Biochemist: The target is a MerR family transcriptional regulator from Spirochaetota, possibly just one domain of it.

Target sequence: MKGYSTGEVETMLDLPASTLRFWEKEVPFLAPRKDVFGRRVYTPLDLCVLSRLKYLALSRKLGLKAACRTMETELMLGDHSMKADIIALRTSLYALVSDLRALRESR

Starting nanobody, numbered sequentially: QVQLQESGGGLVQPGGSLRLSCAASGDIVSLLITGWYRQSPGKQRELVATIFFDGTKNHVYSVKGRFTISRENAKNAWYLQMNSLKPEDTGVYYCHADVFSEPDSWGQGTQVTVSS

Computed backbone of the complex, before any changes:
């Protein structure tokens, strides 16, 4: 599966590594895995979560706690330990996209 | 398998404009992250812009205000509108996609040359 390094995520999302690490500590549904060397590996789904957090917390200026509450209301938490059921995860992500589109503001 | 095809590259004078297009085909479940990268002669491939499935866009600093990424989910297509082109923008442009079942899909590249 494709994984992104912290440096790649910083570039793709225009976010500092310090912000990424702080959000990992404060956001219960953001838990990137680590490789054998202890380096963080972000999945495409992790990037989608981070993108939404950035929009809510920084662009909408809700702050991190309110952004997390908003996302928890919108977010369908997948449980990859069940069956690695891609269809169930896709369905949950699609529902989140639909909710995000209703709340999204264009720039 | 997912196949990506770029189009819209070419030769343009400084200050000109180009619009790149990427069309995805094949066994597509969902396009999570789509984007554009470029590779100048003698340099590593570098990110230009990304657009996420929810429409959120990010552009690297060197192209902010000049380039705009956009996406048509119904067509499995995304675009890069390039305005105010500079010679430094010369390179091969690659579209990129992450999908649920086949992340890290790449196009074959389209040449953009900004004449001097």

Structural biologist: Every structure and binding outcome here is computed, and nothing is measured.

Biochemist: What do Phe52Arg in the binder's CDR2 and Asp98Phe in CDR3 do?

Structural biologist: The variant scores below the start. Neither design docks reliably in the model, so contacts cannot say why.

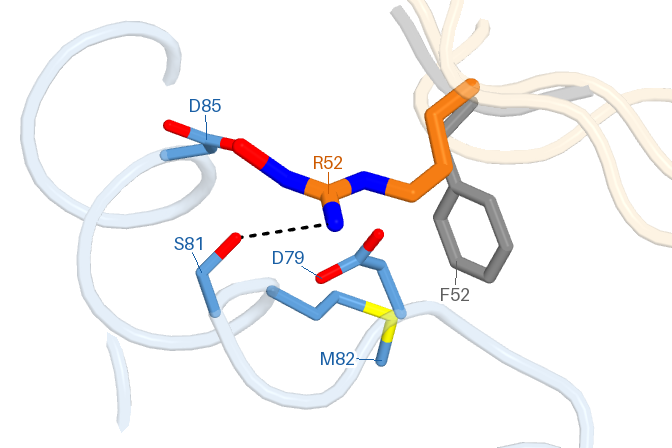
Phe52Arg near target Asp79, Ser81, Met82 and Asp85, the old binder overlaid on the new pose, with old side chain gray, new orange and target residues blue. Each close-up shows one of several predicted models, with close polar atoms joined by dashes; the text counts only contacts that most of the models share.

Biochemist: And His96Glu, in CDR3?

Structural biologist: It is expected to hurt. The binder's placement remains uncertain, leaving the cause open.

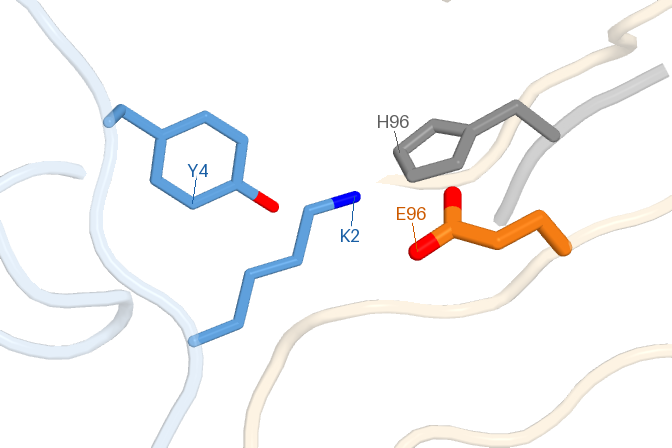
His96Glu with target Lys2 and Tyr4.

Biochemist: What about Asn58Tyr, in CDR2?

Structural biologist: Predicted binding is stronger, and this becomes the current lead. A credible pose appears, with Tyr58 against target Met12, Leu13 and Ser51, hydrogen-bonding to the serine. Tyrosine probably suits this spot by combining a broad nonpolar ring with a polar tip.

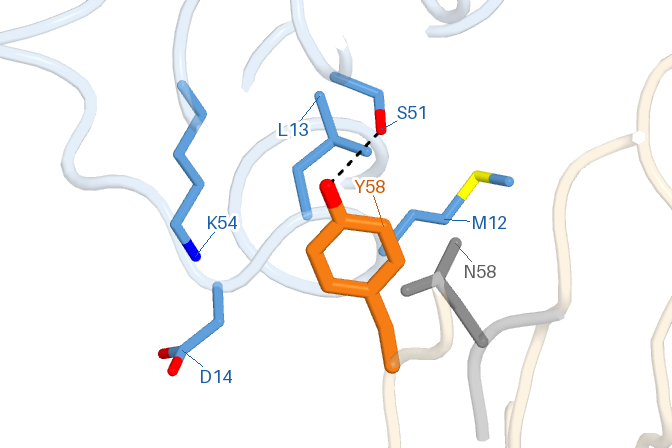
Asn58Tyr with target Met12, Leu13 and Ser51.

Biochemist: Phe53Tyr with Tyr58Ile, both in CDR2?

Structural biologist: They score far below the current lead. Phe53 lies against target Cys48, Ile86 and Leu89 in the lead, but the variant has no dependable pose. Isoleucine lacks Tyr58's ring and hydroxyl, a plausible cost, though the mutations cannot be separated.

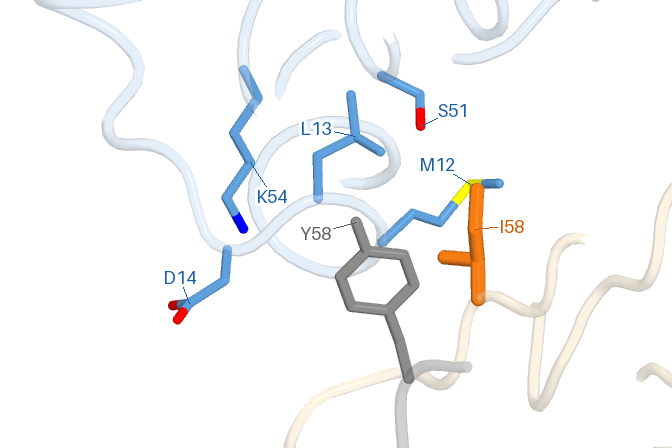
Tyr58Ile with target Met12, Leu13 and Ser51.

Biochemist: Thr56Leu in CDR2, plus Asp104Lys in CDR3?

Structural biologist: That is much less likely to bind, by the model, and docking becomes uncertain. Thr56 only grazes target Ser51, whereas Asp104 forms a salt bridge with target Lys2. Reversing that charge could bring repulsion, but leucine may contribute too.

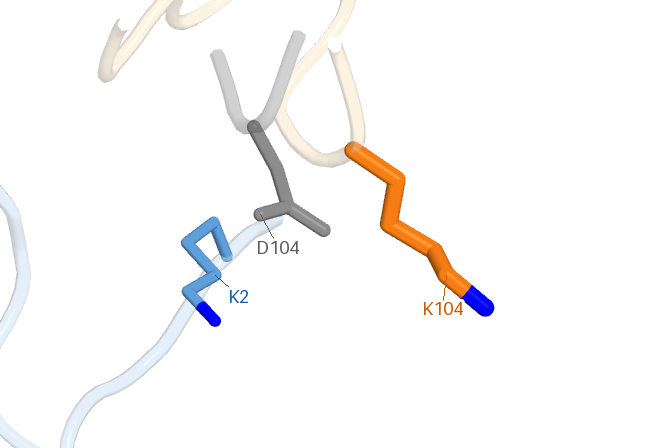
Asp104Lys with target Lys2, overlaid on the earlier pose.

Biochemist: How about Val29Phe in CDR1 with Asp104Glu?

Structural biologist: The pair is predicted to be very harmful. Val29's contact with target Val97 and the Lys2 salt bridge give way to an unresolved pose. Glutamate keeps the charge, so its extra length or phenylalanine's bulk may be responsible.

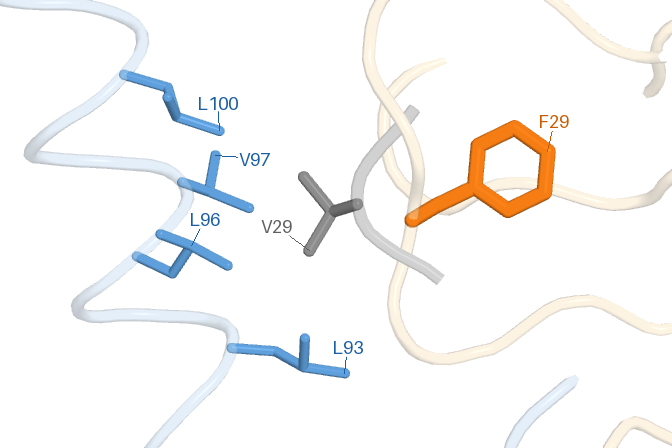
Val29Phe with target Leu93, Leu96 and Val97, overlaid on the earlier pose.

Biochemist: And Val29Phe with Pro103Thr, in CDR3?

Structural biologist: Predicted binding is weaker, with no trustworthy pose. The lead's Pro103 rests against target Lys2, and threonine could loosen the loop. Val29Phe is shared with the previous variant, making it suspect, though it is not isolated.

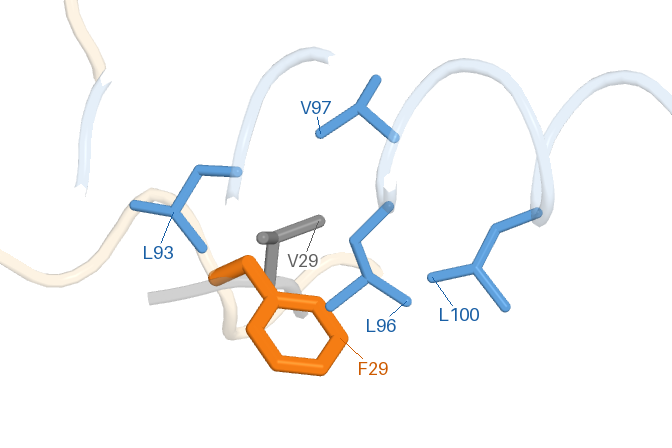
Val29Phe with target Val97 and Leu100, overlaid on the earlier pose.

Biochemist: What do Asp27Glu in CDR1 and Thr56Ile do?

Structural biologist: They score far above the current lead, and both carry forward. The pose shifts, and Ile56 meets target Tyr55, where threonine only brushed Ser51. Neither acid at 27 makes a lasting contact. Nonpolar packing against the ring is a plausible explanation, but Glu27 could act indirectly.

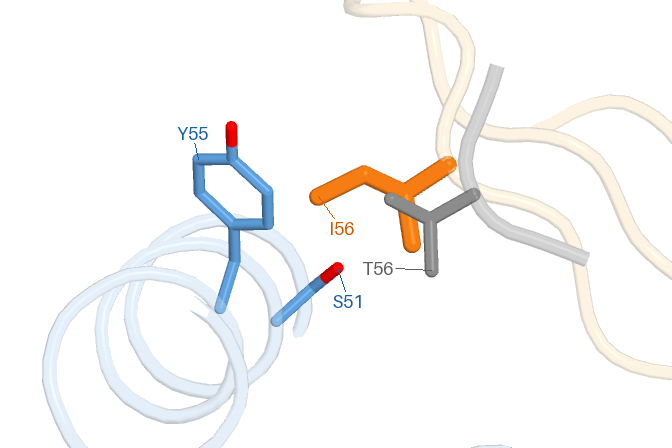
Thr56Ile with target Ser51 and Tyr55.

Biochemist: Leu32Ile and Ile33Met, in CDR1?

Structural biologist: These are expected to hurt badly, and the model cannot place the variant confidently. In the lead, both residues touch target Cys48, and Ile33 also reaches target Pro44 and Leu47. The replacements stay hydrophobic, suggesting that shape matters here.

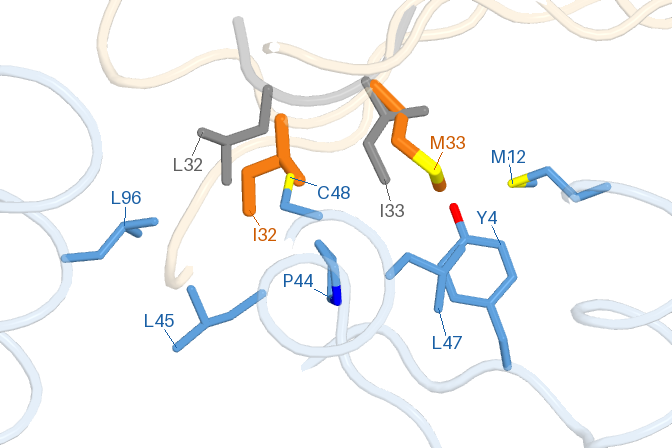
Leu32Ile and Ile33Met with target Pro44, Leu47 and Cys48, overlaid on the earlier pose.

Biochemist: What happens with Tyr58Asn?

Structural biologist: Predicted binding is much weaker. Asparagine still touches target Met12 and Leu13 and hydrogen-bonds to the Met12 backbone, while binder Lys64 gains a salt bridge to target Asp14. Apparently these cannot make up for the lost ring and Ser51 contacts.

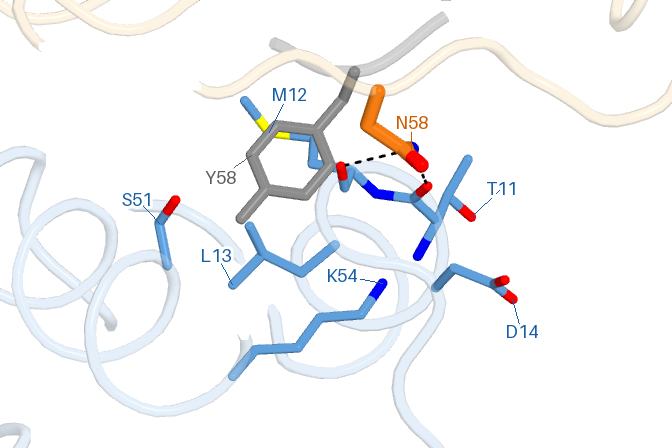
Tyr58Asn with target Met12, Leu13, Asp14 and Ser51.

Biochemist: Thr50Val in CDR2, together with Phe53Tyr?

Structural biologist: This variant is more likely to bind, by the model, and becomes the current lead. Valine keeps threonine's contact with target Met12, offering a wholly nonpolar surface. The pose shifts, Tyr53 extends beyond target Cys48 to Lys83, Ala84 and Ile87, and binder Phe52 gains Met12. Either mutation could drive the gain, but tyrosine at 53 is evidently acceptable here.

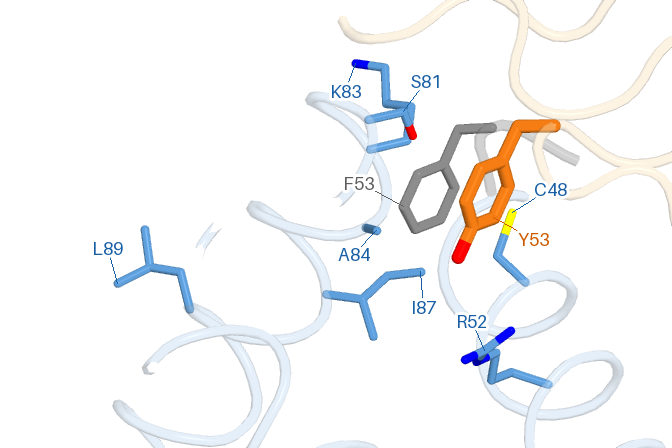
Phe53Tyr with target Cys48, Lys83, Ala84 and Ile87.

Biochemist: And Phe100Val, in CDR3?

Structural biologist: It is predicted to be harmless, scoring about level, and the lead keeps Phe100. Valine gives up the ring's contact with target Leu45, so that contact seems dispensable.

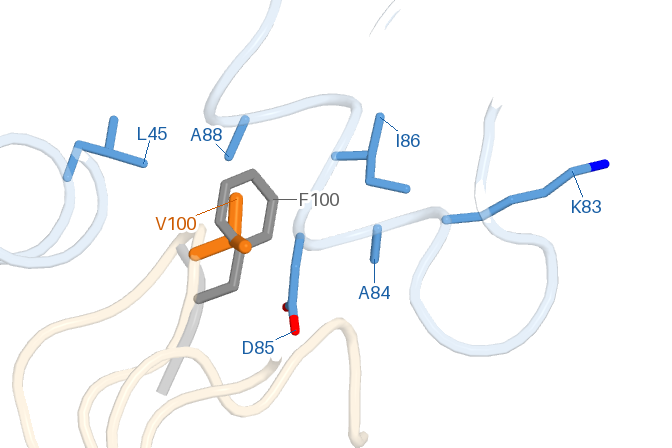
Phe100Val with target Leu45 and Ala84.

Biochemist: What about Tyr53His?

Structural biologist: It scores far below the current lead, with no convincing pose. The smaller, more polar ring probably cannot replace tyrosine's packing across target Cys48, Lys83, Ala84 and Ile87.

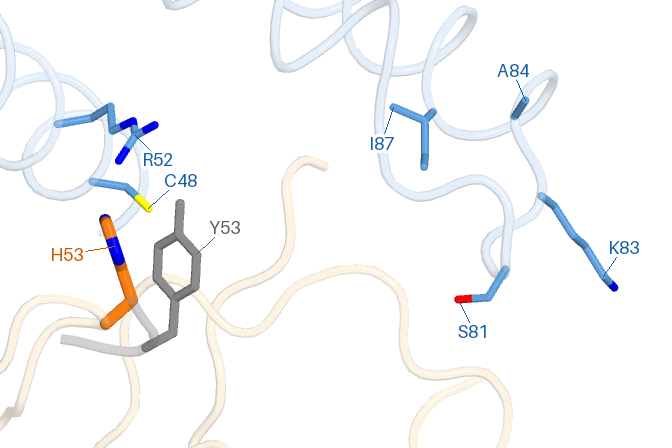
Tyr53His with target Cys48, Lys83, Ala84 and Ile87.

Biochemist: Leu32Ser, with Val99Ile in CDR3?

Structural biologist: The combination is predicted to be very harmful. Serine loses leucine's contact with target Leu45, while Ile99 reaches target Tyr94, where valine had no steady partner. In the shifted pose, binder Asp98 gains target Lys2, and Phe100 gains target Pro44 and Cys48. These additions may simply reflect a poorer arrangement.

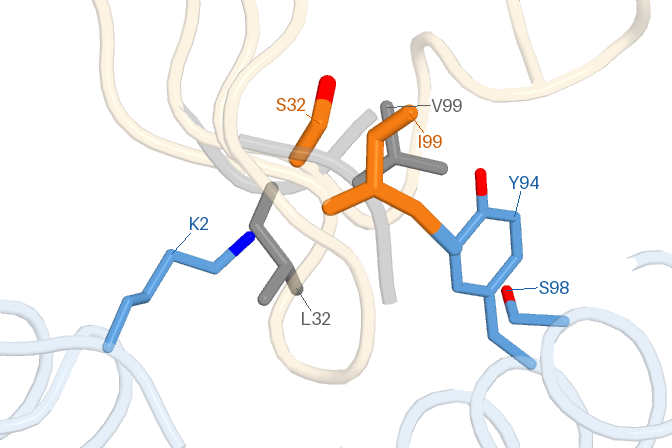
Leu32Ser and Val99Ile with target Lys2, Tyr94 and Ser98, the old binder overlaid on the new pose.

Biochemist: How does Val29Phe fare with Tyr53Ile?

Structural biologist: The model finds it far less likely to bind. Position 29 has no steady contact before or after, and Ile53 keeps none of tyrosine's. The binder moves, parting Leu32 from target Leu45, although Asp104 gains a salt bridge to target Lys2. Losing the ring is the likelier cause, but it is not isolated.

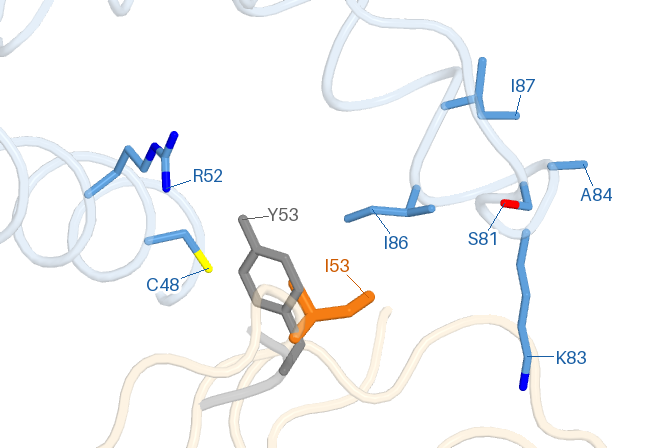
Tyr53Ile with target Cys48, Lys83, Ala84 and Ile87.

Biochemist: Tyr58Asn, with Glu102Gly in CDR3?

Structural biologist: Predicted binding is weaker. Asn58 again trades the target's Ser51 for the Met12 backbone, and glycine drops a faint contact with target Met1. Binder Leu47 gains target Thr11, but Leu32 loses target Leu45 and Phe52 loses Met12. The decline fits the earlier Tyr58Asn result, with glycine's share unknown.

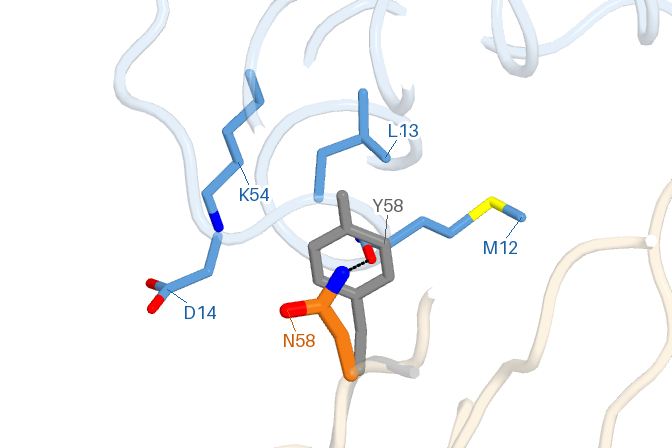
Tyr58Asn with target Met12, Leu13 and Asp14, the old binder overlaid on the new pose.

Biochemist: And Phe52Pro with Val99Ile?

Structural biologist: They are expected to hurt greatly, leaving no reliable pose. Val99 has no steady partner, but Phe52 spans target Met12, Leu13, Leu47, Cys48 and Ser51. Proline would give up much of that surface and could distort the backbone, though Ile99 may also contribute.

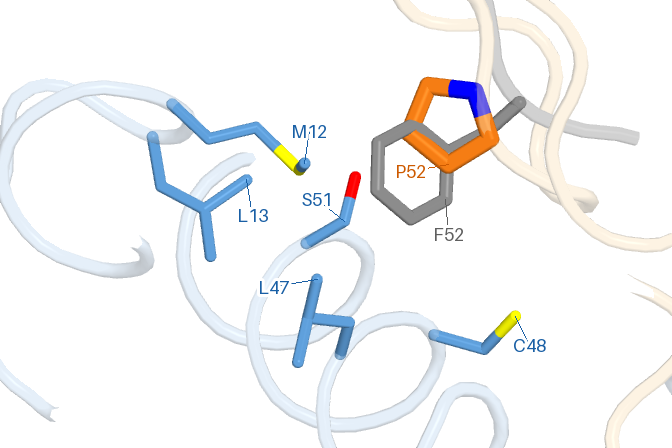
Phe52Pro with target Met12, Leu13, Leu47, Cys48 and Ser51, overlaid on the earlier pose.

Biochemist: What does Phe100Glu do?

Structural biologist: It scores below the current lead. Glutamate leaves target Leu45 and only skims Ala84, while the pose shifts and binder Asp104 forms a salt bridge with target Lys2. Since valine is tolerated, the charge seems more troublesome than the missing ring.

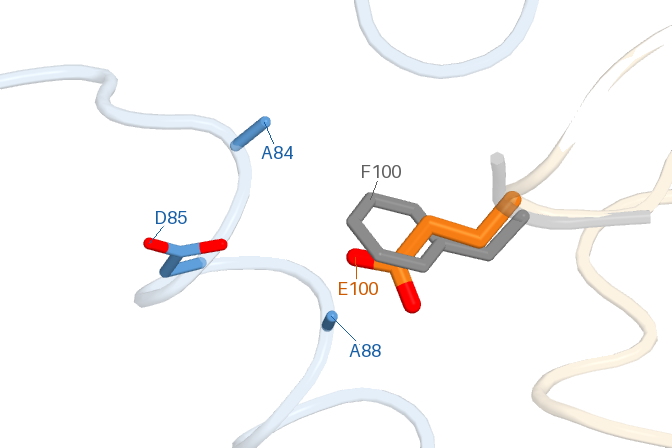
Phe100Glu with target Ala84, Asp85 and Ala88, the old binder overlaid on the new pose.

Biochemist: Which design comes out best?

Structural biologist: The one carrying Asp27Glu, Thr50Val, Phe53Tyr, Thr56Ile and Asn58Tyr. It scores far above the start, with a confidently predicted interface.

Final sequence: QVQLQESGGGLVQPGGSLRLSCAASGEIVSLLITGWYRQSPGKQRELVAVIFYDGIKYHVYSVKGRFTISRENAKNAWYLQMNSLKPEDTGVYYCHADVFSEPDSWGQGTQVTVSS

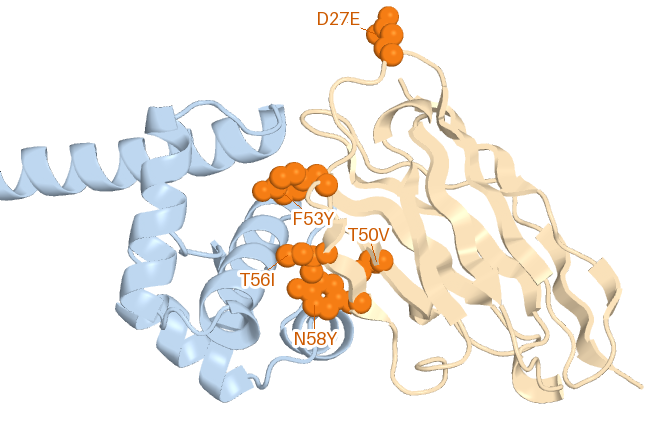
The final complex, target pale blue and binder pale orange, with side chains that differ from the start as orange spheres.

Biochemist: What does this target want from a binder?

Structural biologist: The predictions favor an aromatic, largely nonpolar CDR2. Tyr58 covers target Met12 and Leu13 and hydrogen-bonds to Ser51, while Tyr53 spans target Cys48, Lys83, Ala84 and Ile87. Single mutations support both tyrosines. Evidence for the other positions is less direct: Phe52 and Val50 against target Met12, Ile56 against target Tyr55, and Leu32 and Ile33 on the target's hydrophobic Pro44, Leu45 and Leu47.

Around that core, binder Asp54 and Lys64 form modelled salt bridges with target Arg52 and Asp14, respectively. Binder Asp98 hydrogen-bonds to target Tyr4, and Asp104 rests against target Lys2.

The predictions disfavor smaller replacements for either tyrosine and glutamate at 100, where phenylalanine or valine serves. Variants altering 29, 32, 33, 52 or 104 also score lower, though always with a second mutation. New salt bridges do not appear to compensate for lost core packing.